Mutating a minibinder against a bacterial ankyrin repeat protein

The target is a bacterial ankyrin repeat domain-containing protein: MASKRVTRAHLKLAVENEQWDLLDRLLEVDRTHMNDPSYFTDTWGEWWGLLMECIRRDREDGVRILLKHGADRNMGNLGDCIPESPLEAAAEKKEILALLKNEKASEYRRKTDPPLPEPNAGDQRVNGQGQIAEETGLLFQMEGLE

The starting binder is: QRYSRLELKRVMDEALEEGKEIFLKNGEITDEEINRLIKKYNLSYYVILFTNQLAIEIEEIELQRQ

Predicted structure:
Amino acid sequence: MASKRVTRAHLKLAVENEQWDLLDRLLEVDRTHMNDPSYFTDTWGEWWGLLMECIRRDREDGVRILLKHGADRNMGNLGDCIPESPLEAAAEKKEILALLKNEKASEYRRKTDPPLPEPNAGDQRVNGQGQIAEETGLLFQMEGLE
Amino acid sequence: QRYSRLELKRVMDEALEEGKEIFLKNGEITDEEINRLIKKYNLSYYVILFTNQLAIEIEEIELQRQ
């Protein structure tokens, strides 16, 4: 029996290679990892997800695909760094800014789709709060069943 | 347990490299080994970041082997 799971690496490569039709097909199959907060990093200790990467690279098609599939339009960068929201990253990118402000894209999700993960990306308030200590138990919940 | 930004990046890179070495040697990395790395590198405030990054790097290795 073949597995139909889409991994983080599949999504990351689709975005890195700007393969928007592939990204669309992958997200039709499995959206589980779409909003993970740390697909990309730099030498300065900042991390960010798929949506922020498409915004920062000015890739309107990527933003359209992610929002079509219900990406968290509020998920910014992560790390002990200056916070940047998707709206802030798109401030001088008119077409992308308009997409982020369009509330209809967020209504794509259906009742049977899995819920989006709780947003904690780009929010430095999570670091150093007791919430992270409670999240240490995430490793005991085991990959693949969450 | 908190690191400065540059210290975190350095420590994270070291922990990720060790995690990949375990995977390459054993063909897998277990939850016990992941928890050991978190403890060894004082990453308890960064569990989601570490496990997400490790999963990506392991998956990239597996894709390159296809």

All structures and binding outcomes here are computed rather than measured.

The binder's Leu6, in helix 1, rests against the target's Trp44. Does L6M retain, exceed or fall short of the starting design's binding? It is predicted to retain it. Methionine keeps the contact, suggesting that one flexible hydrophobic side chain can replace another here. The starting design remains the baseline.

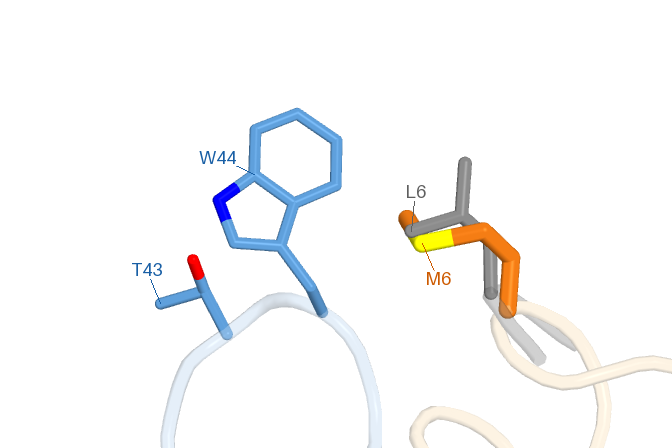
L6M beside the target's Thr43 and Trp44, with the old side chain gray, the new one orange and target residues blue. Dashes in these pictures mark polar contacts in a single prediction; only those that persist from model to model count as bonds in the text.

What does L6F+Q53A do to binding? Besides Leu6, it replaces Gln53 in helix 3, which hydrogen-bonds to the target's Ser38 backbone and touches its Trp47. Predicted binding is enhanced, making this the baseline. Phe6 lies against Trp44, Ala53 only grazes Ser38, and the binder's Glu59 gains a salt bridge to the target's Arg8. Aromatic packing may help, but neither mutation can be credited alone.

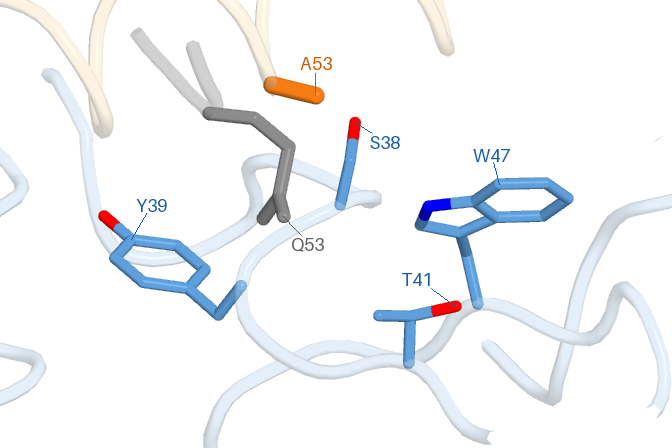
Q53A with the target's Ser38, Tyr39, Thr41 and Trp47.

The binder's Lys9 hydrogen-bonds to the target's Thr41 and touches Thr43 and Gly45, while its Ile56 meets the target's Arg8 and Tyr39. Does K9Q+I56Y damage the interface? Yes, predicted binding suffers badly, and no reliable pose emerges. Glutamine lacks lysine's charge and tyrosine may be too bulky, but either could be responsible.

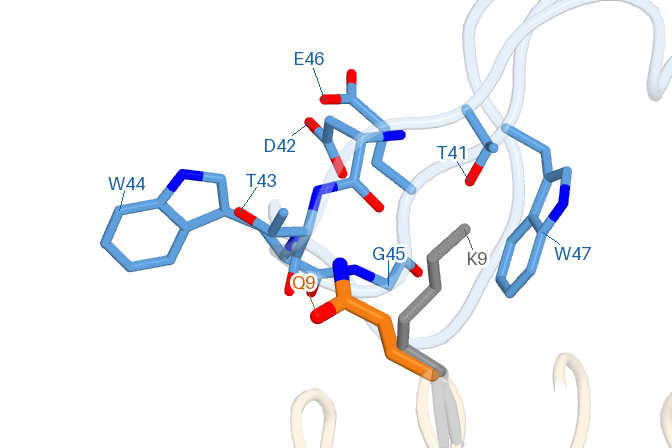
K9Q overlaid on the baseline pose, near target residues Thr41 to Trp47.

Would F6P, which removes the binder's ring from the target's Trp44, destabilise the complex? Yes, the model favors the baseline. Pro6 makes no lasting contact, and the binder's Leu63 loses the target's His10. Proline probably lacks the reach of leucine, methionine or phenylalanine, and may disturb helix 1.

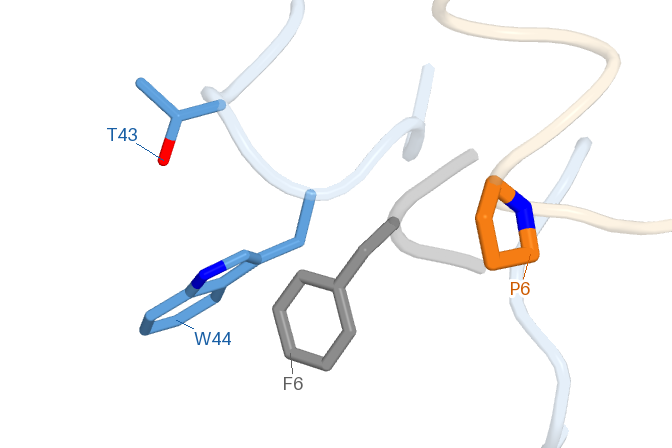
F6P beside the target's Thr43 and Trp44.

Asp31, in the binder's helix 2, has no consistent contact with the target. Does D31E raise binding? No, it is predicted to lower it. Glu31 makes no lasting contact either, but the pose shifts, breaking the Glu59 salt bridge and separating the binder's Arg5 from the target's Gly45. Local contacts do not explain why.

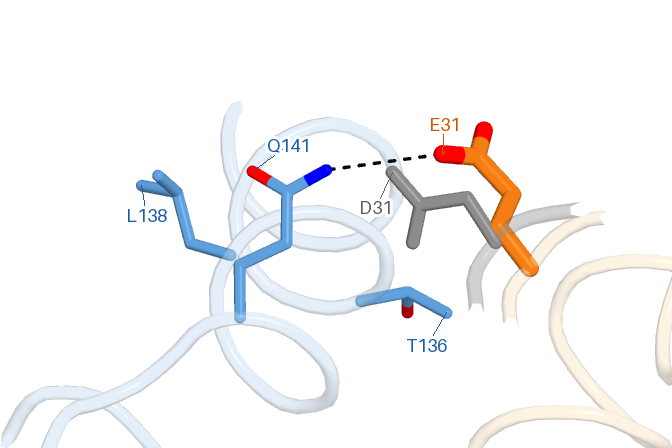
D31E with the target's Thr136, Leu138 and Gln141.

The binder's Glu28 sits in a loop, also without a regular target partner. Would E28K bind better or worse than the baseline? Better, by prediction, so it is carried forward. The pose moves, but Lys28 finds no partner either. Reversing the charge might suit this acidic target from a distance, though no contact shows it.

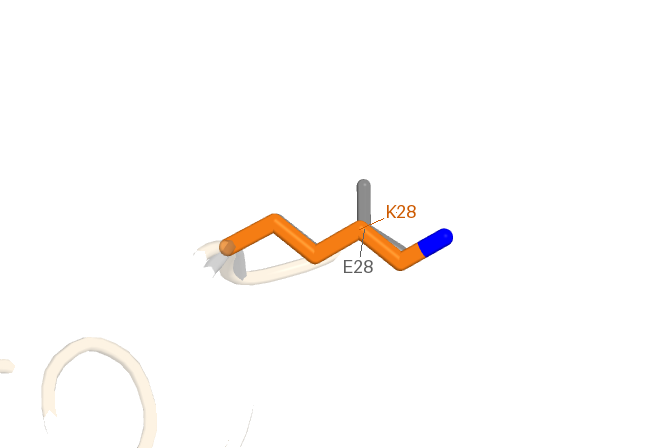
E28K with the old binder overlaid on the new pose, and no target residue close enough to draw.

In this baseline, the binder's Lys9 hydrogen-bonds to the target's Thr41 and Asp42 backbone and lies along Thr43, Gly45 and Trp47. Does K9N match, beat or fall short of it? Predicted binding falls far short. Asn9 keeps only the Thr43 contact, so it is probably too short to reach lysine's hydrogen-bond partners.

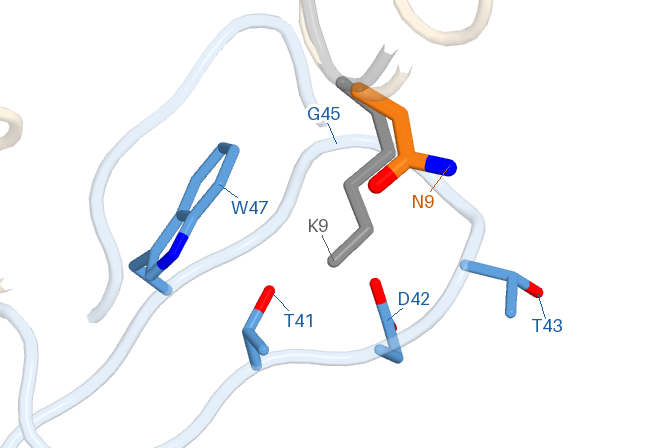
K9N among the target's Thr41, Asp42, Thr43, Gly45 and Trp47.

What is the consequence of K9R, replacing that same hydrogen-bonding lysine? Computed binding is reduced. Arg9 preserves all of lysine's contacts, but the binder's Arg5 loses its hydrogen bond to the target's Trp44 backbone and its contact with Gly45. The broader tip of arginine may fit only at a neighbor's expense.

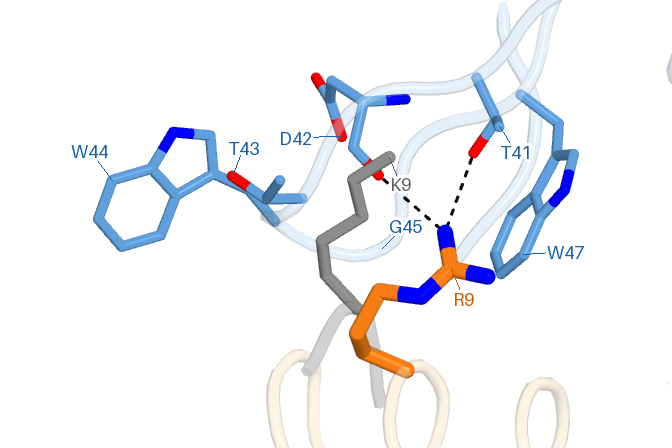
K9R among the target's Thr41, Asp42, Trp44, Gly45 and Trp47.

The binder's Glu60, in helix 3, forms a salt bridge with the target's Lys12 but also sits near its like-charged Glu16. Does E60S harm the interface? Yes, binding is expected to suffer. Ser60 merely brushes the target's Ala9, and the binder's Arg5 loses some packing. The salt bridge seems worth more than relief from the repulsion.

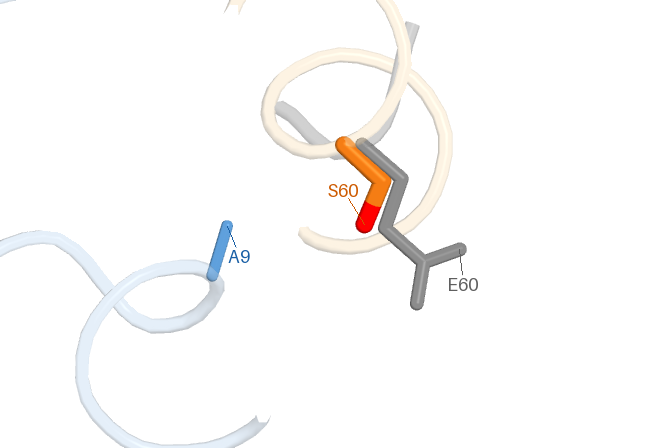
E60S near the target's Ala9, with the old binder overlaid on the new pose.

Next door, the binder's Glu59 touches the target's Thr7, hydrogen-bonds to the backbone of Arg8 and Ala9, and pairs with Arg8's charge. Would E59Y destabilise the complex? Yes, severely in the model, which cannot place the binder with confidence. A carboxylate is well suited to the exposed backbone NH groups at the start of a helix, and tyrosine probably cannot take over that job.

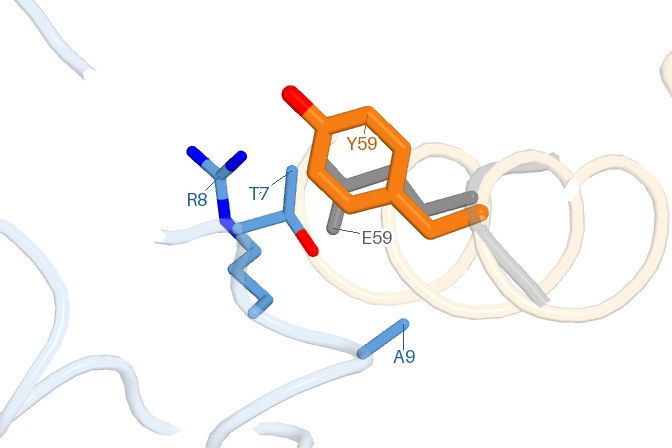
E59Y overlaid on the baseline pose, by the target's Thr7, Arg8 and Ala9.

Does V47E+N52H raise binding? Both positions are in the binder's helix 3, where Val47 has no lasting target contact and Asn52 touches the target's Pro37. No, predicted binding drops sharply. His52 meets the target's Asp36 and Pro37, while Glu47 finds no partner. Either histidine's bulk or a charge replacing hydrophobic valine could be the cause.

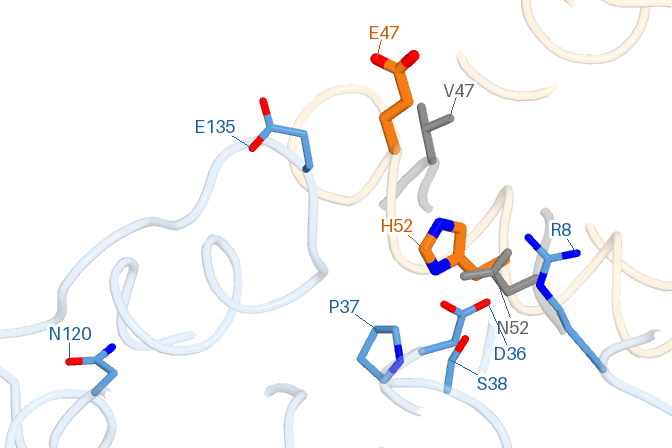
V47E+N52H with target residues including Arg8, Asp36, Pro37 and Ser38.

Would K9G+E60R bind better or worse? It replaces the binder's lysine that bonds to the target's Thr41 and Asp42, and the glutamate paired with the target's Lys12. The prediction is far worse, with no dependable pose. Glycine has no side chain to offer, and arginine would put a positive charge near Lys12, so both may contribute.

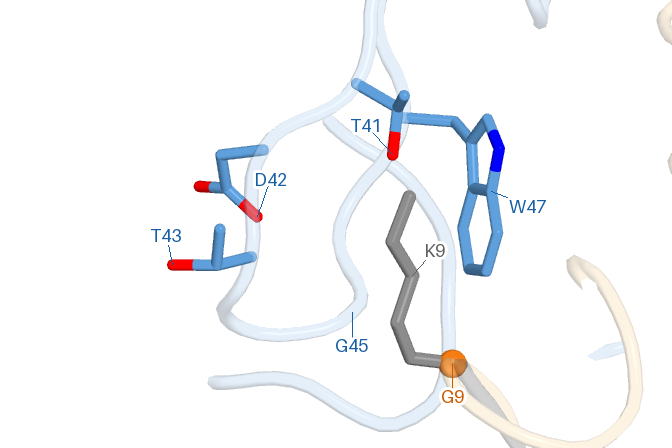
K9G overlaid on the baseline pose, among the target's Thr41, Asp42, Thr43, Gly45 and Trp47.

N52P alters the binder's asparagine that rests on the target's Pro37. Does it retain, exceed or fall short of the baseline's binding? It is predicted to exceed it and becomes the baseline. Pro52 nestles against the target's Arg8 and Asp36. The binder's Leu49 now reaches Pro37, and its Arg5 gains a backbone hydrogen bond to the target's Asp80. Proline usually strains a helix, but here its compact ring may allow a closer fit.

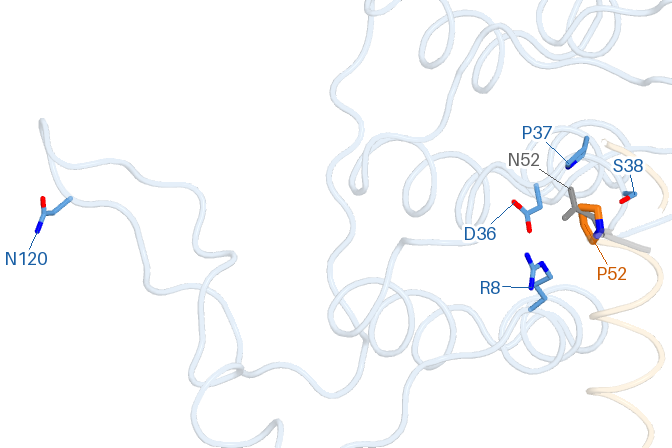
N52P with the target's Arg8, Asp36, Pro37 and Ser38.

The binder's Phe6 and Met12 lie against the target's Trp44 and Trp47, respectively. What does F6K+M12N do to binding? It greatly reduces it in the model. Both new residues still touch their tryptophans, but the contacts that Leu49 and Arg5 just gained disappear. Polar side chains are probably poorer partners for these rings, though the two effects cannot be separated.

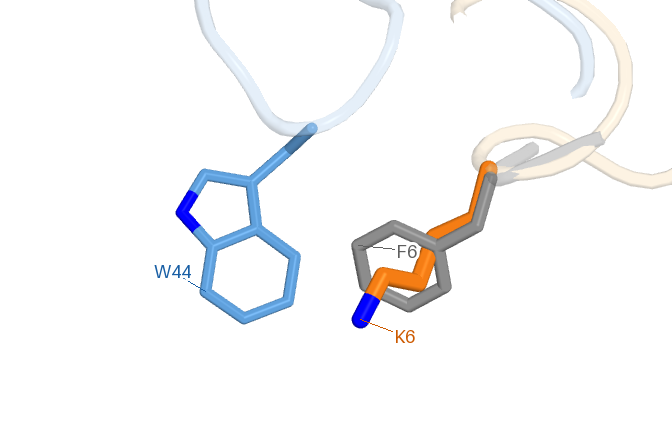
F6K beside the target's Trp44, with the old binder overlaid on the new pose.

Does S4Q+L49F damage the interface? The binder's Ser4, in a loop, grazes the target's Asp80, while Leu49 fits against its Pro37, Trp47 and Leu78. Yes, predicted binding weakens. Gln4 still only grazes Asp80, and Phe49 keeps Trp47 and Leu78 but loses Pro37. The rigid ring may fit less well than leucine, although Gln4 could share the blame.

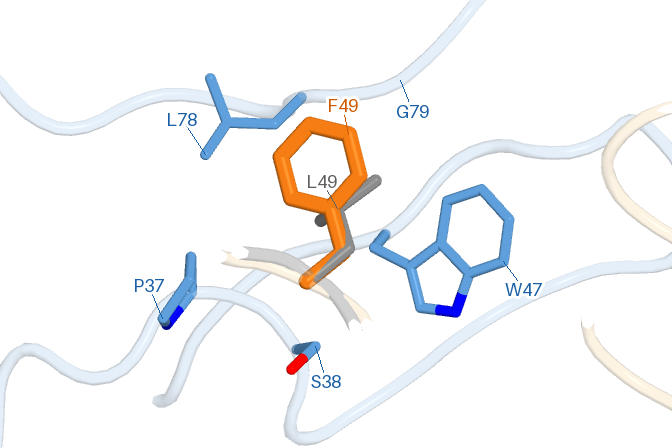
L49F among the target's Pro37, Ser38, Trp47 and Leu78, with the old binder overlaid on the new pose.

The binder's Leu8 touches the target's Trp47, and its Glu59 still bonds to the backbone of the target's Arg8 and Ala9. Would L8M+E59W destabilise the complex? Yes, the predicted loss is large, and no convincing pose remains. The result echoes E59Y, which makes tryptophan the likelier cause, but L8M is never tried alone.

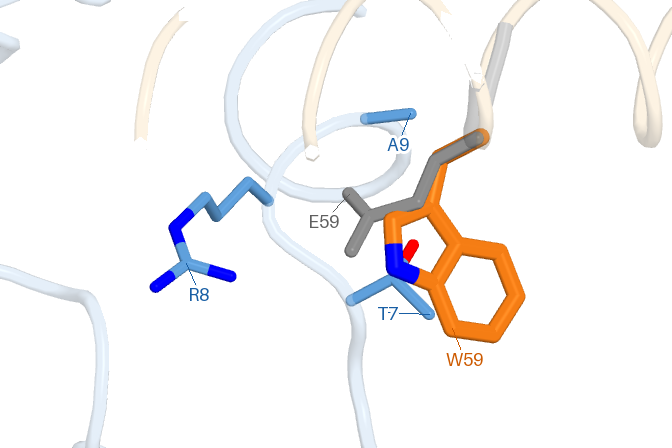
E59W overlaid on the baseline pose, by the target's Thr7, Arg8 and Ala9.

The best design carries L6F+E28K+N52P+Q53A and is predicted, with a confidently modelled interface, to bind far better than the start: QRYSRFELKRVMDEALEEGKEIFLKNGKITDEEINRLIKKYNLSYYVILFTPALAIEIEEIELQRQ

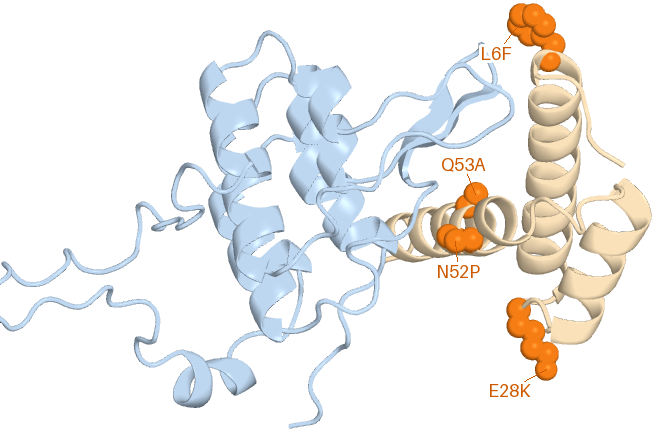
The final complex, with the target pale blue, the binder pale orange and the mutated side chains as orange spheres.

So what does this target want? On the binder's helix 1, the predictions favor hydrophobic partners for the target's two tryptophans: Phe6 on Trp44, and Leu8 and Met12 on Trp47. The binder's Arg5 adds hydrogen bonds to the target's Trp44 and Asp80. Position 9 prefers lysine, long and slender enough to reach the target's Thr41 and Asp42, over even arginine.

On helix 3, they favor leucine at 49, a compact proline at 52 and two glutamates: Glu59 for the backbone of the target's Arg8 and Ala9, and Glu60 for its Lys12. Ala53 accompanies an improvement, and Ile56 stays against the target's Arg8 and Tyr39, but neither position is tested alone. Away from the interface, Lys28 and Asp31 are preferred for reasons the contacts do not reveal.

The predictions argue against proline at binder position 6, short side chains at 9, aromatic rings at 59 and giving up the negative charge at 60.